Side-chain swaps in a minibinder against an archaeal protein

The binder covers a surface of loop, strand and helix where nonpolar side chains and exposed backbone lie among lysines and an arginine. The target is a putative ATP-dependent zinc protease domain-containing protein from a Candidatus Woesearchaeota archaeon, and the binder is a helical miniprotein of 65 residues.

Target sequence: MEKRAVYKGKSVVGLVEDVTVFGKNKGKKLRARIDTGATKSSIDKDLVKELGIGPVIGKRWVKSAHGTTLRPVVKIKIKLSKRKMNYKFTIADRKHMRYKILIGQNILQKHFLIDPSK

Starting binder: MDIIELLAEILGVSPETARRFYRFYRRRAGGLSEKEIYEIFDDARKDPEFRDMIRDHYRSIERDQ

The two are predicted to dock like this:
């Protein structure tokens, strides 16, 4: 449901959106969580492996319930609401999470507005 | 340890193969200095998550050749 697709030149997204993640040879379309509370975006490590995504271009300390860990960072081309751009993602173990991709502030601040009713 | 020897150790390959992959890596990570890339490879010696990511990416490239 996309009642407000664009507002003031920005793409409008809800709390969950279709995202196409482009890997080495192909893309994969899946549902992603839109999370304004997350400073950085994350992606499941098994999905990264499946799509042949790399190289690792950075590292980031992540605080969680399990303590602080150092996580790899990759740059991934994604399509979100008709915008196809490269963004940085922290690699995480999201095997048991409902959403394998979490879209955080580093992406949302660029060209997006959030409409929770969407 | 130089960066090619480090990469060869991480991947379990010859220095010649590591050098070819390093050139590929450098082109795709063009915004990083050699020092920054070295630190990532050094983390891979100590951290299975980094090691697996680098190994898995290498294998995906090798598999398609």
């Amino acid at each position: 449901m996309e009642k407000r697709a664009v507002y003031k030149g920005k793409s409008v997204v809800g709390l969950v959106e279709d995202v196409t993640v482009f890997g080495k040879n192909k893309g994969k379309k899946l549902r992603a969580r839109i999370d304004t509370g997350a400073t950085k975006s994350s992606i499941d490590k098994d999905l990264v492996k499946e799509l042949g995504i790399g190289p690792v271009i950075g590292k980031r300390w992540v605080k969680s319930a399990h303590g602080t860990t150092l996580r790899p960072v990759v740059k991934i081309k994604i399509k979100l609401s008709k915008r196809k751009m490269n963004y940085k993602f922290t690699i995480a173990d999201r095997k048991h999470m409902r959403y394998k991709i979490l879209i955080g502030q580093n992406i949302l601040q660029k060209h997006f507005l959030i409409d929770p009713s969407k | 340890m130089d960066i090619i020897e480090l990469l060869a150790e991480i991947l379990g390959v010859s220095p010649e193969t590591a050098r070819r992959f390093y050139r590929f890596y450098r082109r795709r990570a063009g915004g990083l200095s050699e020092k920054e890339i070295y630190e990532i490879f050094d983390d891979a010696r100590k951290d299975p998550e980094f090691r697996d990511m680098i190994r898995d990416h290498y294998r995906s490239i090798e598999r398609d050749q």

All structures and outcomes here are model predictions, untested by experiment. Each mutant is made from, and compared with, the best design so far, called the working design. Residues belong to the binder unless marked as the target's.

Mutant 1. Y25→L/F50→E/M53→V replaces a tyrosine that lies on target P55 and hydrogen-bonds to the target V56 backbone, a phenylalanine nestled among target V56, K59, L70, R71 and P72, and a methionine against target V48, P72 and I91. Introducing these swaps is predicted to lower binding sharply. The binder shifts, with L25 and V53 on target W61 and E50 paired with target K40, plausibly because a charge suits the phenylalanine's pocket poorly.

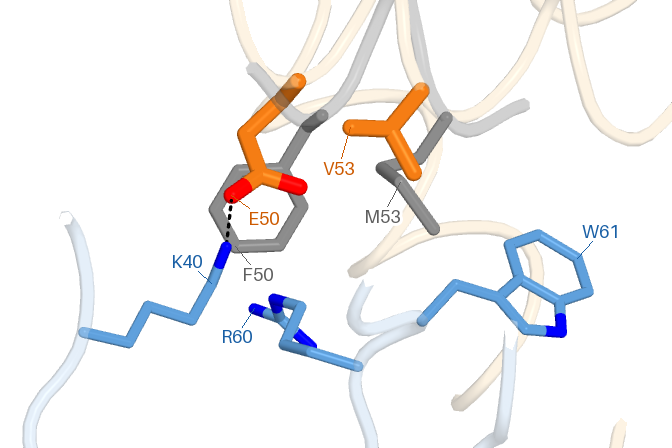
F50→E/M53→V near target K40, R60 and W61, with the old binder overlaid on the new pose (old side chains gray, new orange, target residues blue). The close-ups each come from a single predicted structure, whose polar contacts are dashed; the text goes by what most predictions agree on, which may be fewer bonds.

Mutant 2. L11→V/D56→W changes a first-helix leucine with no lasting target contact and an aspartate resting on target K49. The modelled binder holds the target far less firmly, and no reliable pose emerges. Valine may disturb the binder's own helix, although the swaps are not separated.

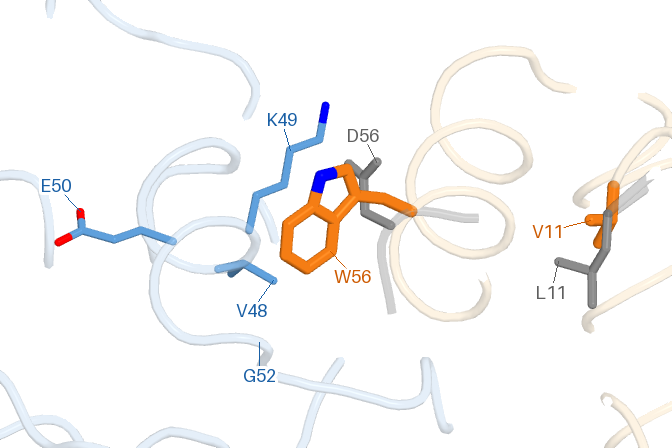
L11→V/D56→W with target V48, K49, E50 and G52.

Mutant 3. D47→I/F50→P/D64→E alters a loop residue grazing target L70, the pocket phenylalanine, and an aspartate making polar contacts with target K24 and N25. The prediction reads as a large loss in affinity. The binder cannot be placed with confidence; proline probably both empties the pocket and strains the fourth helix.

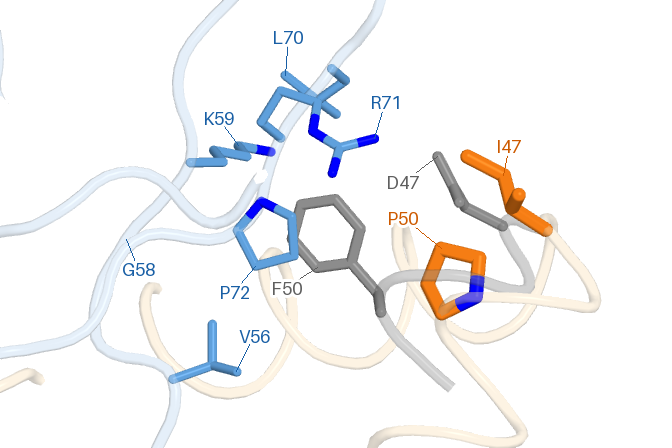
D47→I/F50→P overlaid on the earlier pose, with target V56, G58, K59, L70, R71 and P72.

Mutant 4. A29→Y/F50→E/H57→T changes an alanine skimming target P55 and I57, the pocket phenylalanine, and a histidine on target G54 and P55. Predicted binding moves steeply downward. In a different pose, Y29 covers target V56 to G58, T57 hydrogen-bonds to the target K59 backbone, and E50 pairs with target R60 and K88. Glutamate again seems to prefer basic partners outside the pocket.

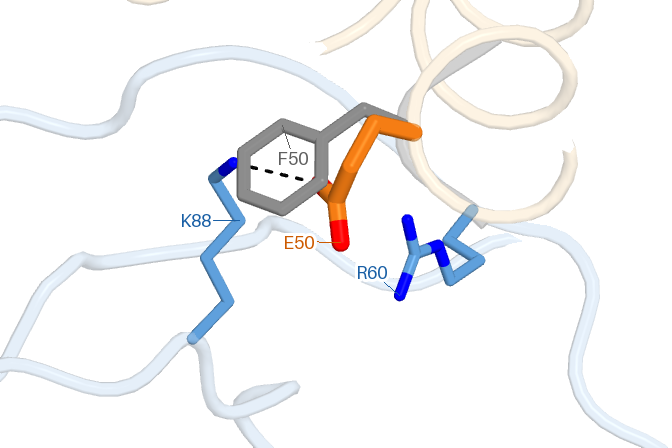
F50→E near target R60 and K88, with the old binder overlaid on the new pose.

Mutant 5. Y25→R/E49→R replaces the tyrosine on target P55 and a glutamate salt-bridged to target K45 and R71. With these swaps applied, computed binding is greatly reduced. No dependable pose remains, perhaps because the basic surface repels the added arginines.

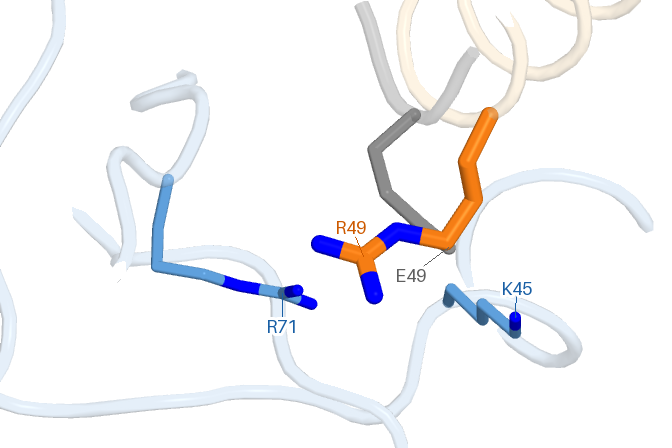
E49→R overlaid on the earlier pose, with target K45 and R71.

Mutant 6. Y25→W/I40→V/E49→Q changes the same tyrosine and glutamate, plus a third-helix isoleucine against target V56 and I57. Modelled binding weakens greatly. The binder repositions, with W25 on target G54 and P55, V40 on target I57, and Q49 on target L70. Losing the salt bridges and these residues' hold on target V56 may both contribute.

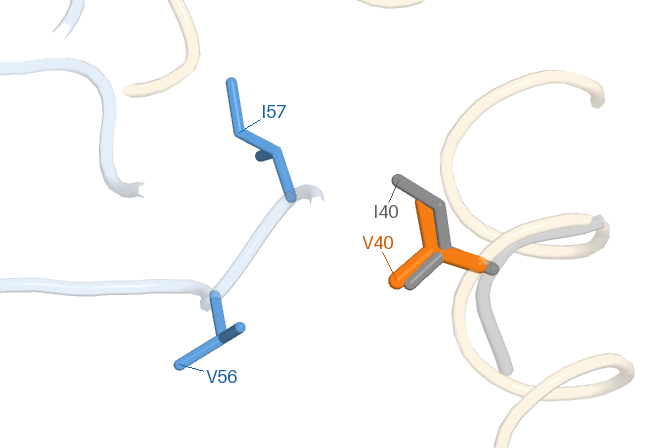
I40→V near target V56 and I57, with the old binder overlaid on the new pose.

Mutant 7. E39→R/I54→M/I61→K alters residues that brush target K59, brush target V56 and lean on target K24, respectively. Introducing them is expected to lower binding severely. The pose is uncertain, and positive charge placed near target lysines is a plausible cause.

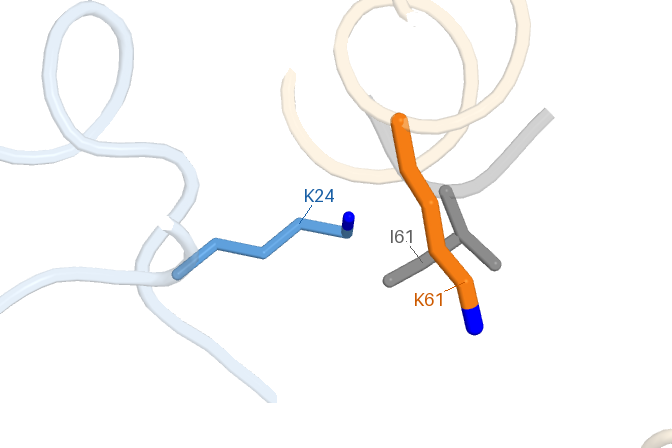
I61→K overlaid on the earlier pose, with target K24.

Mutant 8. D56→W/H57→Y/D64→S changes fourth-helix residues facing target K49, target G54 and P55, and target K24 and N25, respectively. The modelled binder holds the target far more firmly and becomes the working design. W56 lies along target K49 and hydrogen-bonds to its backbone, Y57 extends to target I53, S64 hydrogen-bonds to target K24, and D52 gains a salt bridge to target K49. The larger rings probably cover this surface better, though no swap is isolated. Tryptophan's fit here casts suspicion on L11→V in mutant 2.

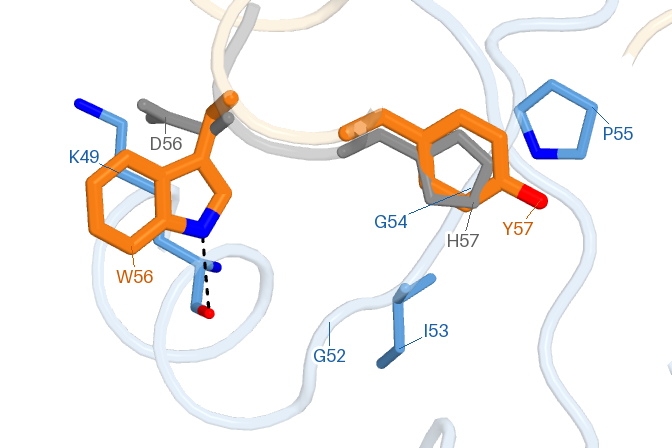
D56→W/H57→Y with target K49, G52, I53, G54 and P55.

Mutant 9. Y25→V/L32→V/F50→Y alters the tyrosine on target P55, a loop leucine on target I57, and the pocket phenylalanine. The prediction points to a large loss in affinity. No convincing pose is found, possibly because the short valines cannot reach their predecessors' partners.

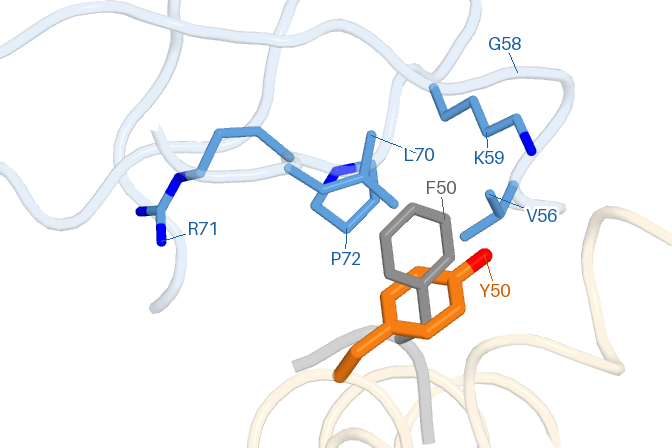
F50→Y overlaid on the earlier pose, with target V56, G58, K59, L70, R71 and P72.

Mutant 10. I3→A/R59→E changes residues with no persistent target contact. Predicted binding shows no clear movement, and the swaps are not kept. Neither new residue engages the target, which probably explains the indifference despite some rearranged contacts elsewhere.

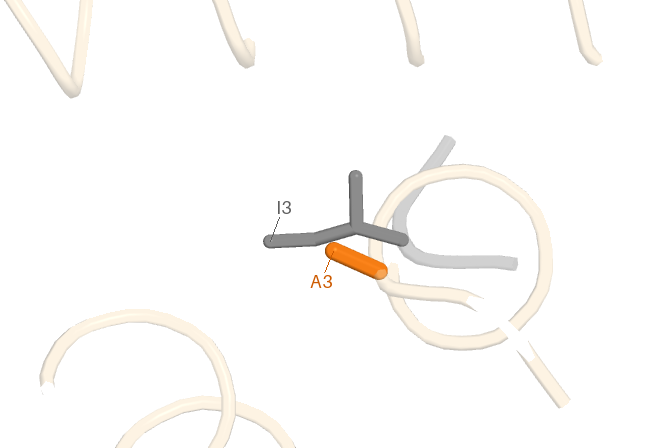
I3→A, with no target residue near enough to draw.

Mutant 11. Y25→P/I40→N/F50→Q replaces residues that all meet target V56, through its backbone or by packing. With these swaps applied, expected binding is greatly reduced. The binder has no well-defined placement. Proline may distort the second helix, while the amides are likely poor substitutes for nonpolar packing.

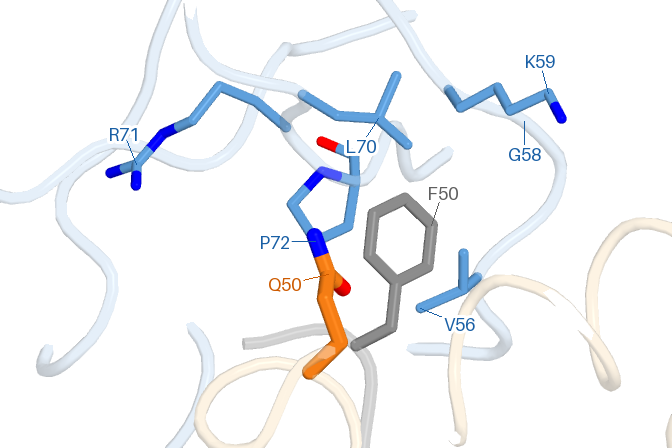
F50→Q overlaid on the earlier pose, with target V56, G58, K59, L70, R71 and P72.

Mutant 12. D43→W/F50→Y changes an aspartate salt-bridged to target K59 and the pocket phenylalanine. Computed binding weakens sharply. W43 now lies against target K59, L70, R71 and P72, while Y50 retains only target V56 and P72. The salt bridge is gone, and the rings may compete for one pocket.

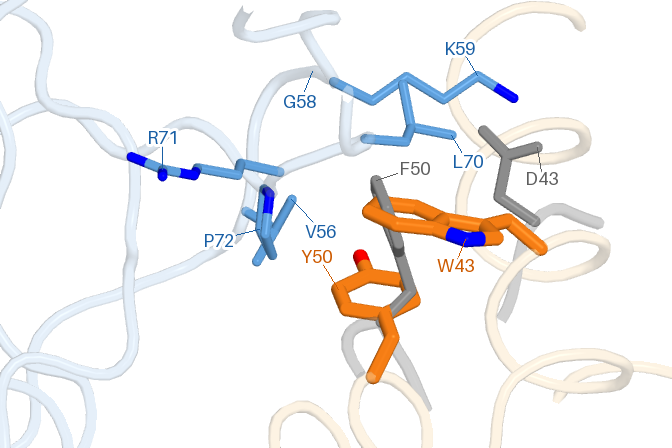
D43→W/F50→Y with target V56, G58, K59, L70, R71 and P72.

Mutant 13. E49→P/M53→A replaces a glutamate that pairs with target K45 and touches target P72, and a methionine now against target K45, V48, K49 and I91. Introducing the pair is predicted to raise binding, and this becomes the working design. P49 rests on target P72, A53 only grazes target V56 and I91, and W56 reaches target K45. Target K49 loses its salt bridge with D52 and its hydrogen bond with W56, so contacts alone do not explain the gain. Proline may steady the start of the fourth helix, and alanine may make room for W56.

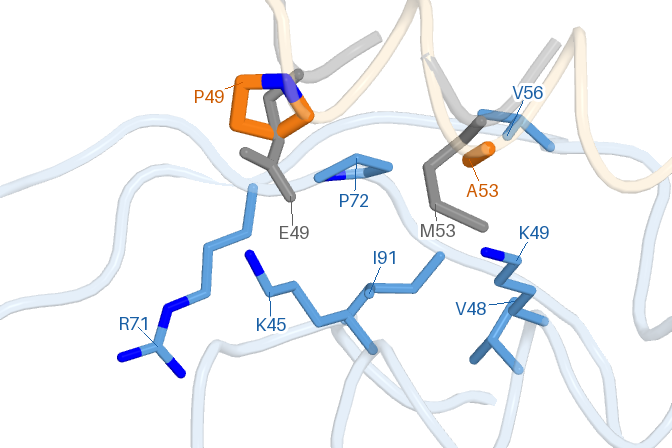
E49→P/M53→A with target K45, V48, K49, V56, R71, P72 and I91.

Mutant 14. Y25→E/F50→S/I54→T changes the tyrosine on target P55, the pocket phenylalanine, and an isoleucine lightly touching target V56. The modelled binder holds the target much less firmly. Its pose is unresolved, probably because smaller polar groups cannot replace the aromatic surfaces.

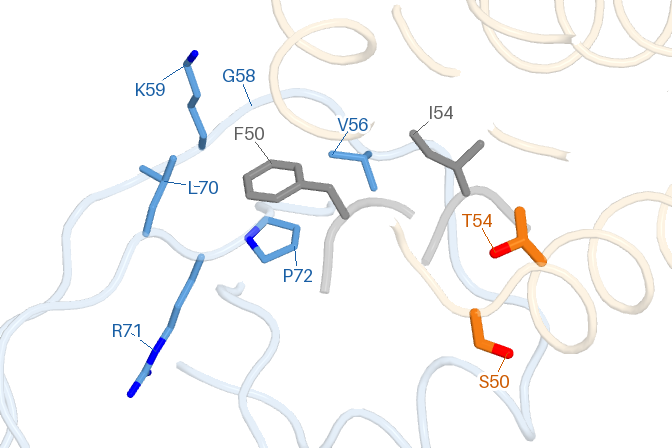
F50→S/I54→T overlaid on the earlier pose, with target V56, G58, K59, L70, R71 and P72.

Mutant 15. Y25→I/F50→Y/Y57→N alters the same two rings and the tyrosine spanning target I53 to P55. The prediction indicates a large loss in affinity. I25 scarcely reaches target P55, Y50 loses target V56, and N57 touches target V56 while hydrogen-bonding to the target I53 backbone. That bond seemingly cannot offset reduced aromatic cover of the loop.

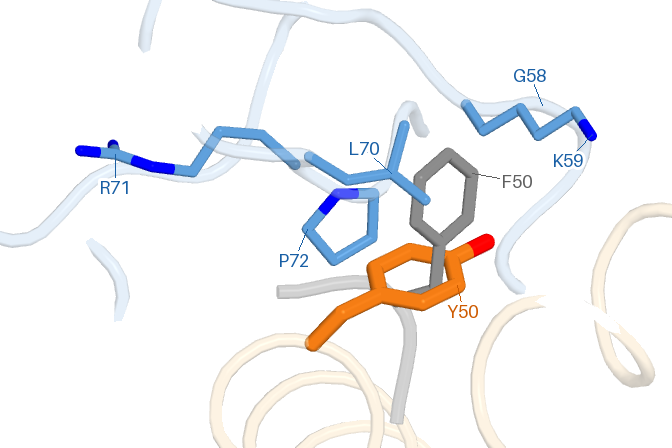
F50→Y near target G58, K59, L70, R71 and P72, with the old binder overlaid on the new pose.

Mutant 16. Y25→F/F50→Y/I61→V removes the hydroxyl from the tyrosine bonded to the target V56 backbone, adds one to the pocket ring, and shortens the residue on target K24. Predicted binding falls steeply. All three keep their packing partners, and Y50 adds a hydrogen bond to the target R71 backbone. The bond lost at position 25 or the cost of burying a hydroxyl at 50 could be responsible.

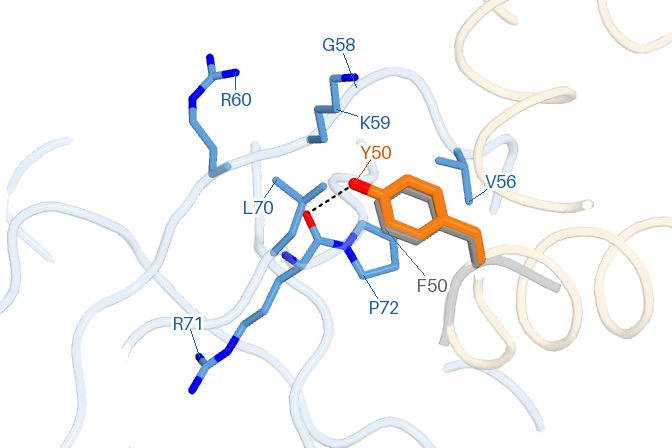
F50→Y with target V56, G58, K59, R60, L70, R71 and P72.

The best design overall is mutant 13, carrying E49→P/M53→A/D56→W/H57→Y/D64→S. It is predicted to bind far better than the starting binder, with a confidently modelled interface.

Final binder: MDIIELLAEILGVSPETARRFYRFYRRRAGGLSEKEIYEIFDDARKDPPFRDAIRWYYRSIERSQ

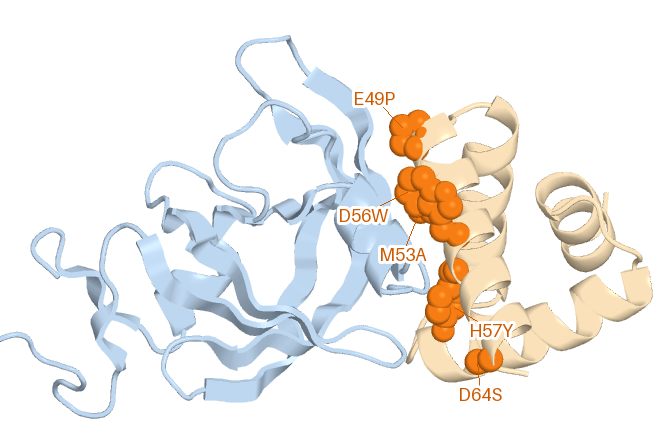
The final complex, with the target pale blue, the binder pale orange, and side chains that differ from the start as orange spheres.

The predictions favor an aromatic interface: phenylalanine at 50 in the pocket between target V56 and P72, tyrosine at 25 to cover target P55 and bond to the neighboring backbone, tryptophan at 56 along target K45 and K49, and tyrosine at 57 over target I53 to P55. Nonpolar L32, I40 and I61 and the D43 salt bridge support these rings, while proline at 49 and alanine at 53 are favored as a pair. The predictions disfavor added positive charge near the target's basic residues and any of the tested replacements for Y25 or F50, even conservative ones. Because every mutant combines swaps, these single-position preferences remain inferences.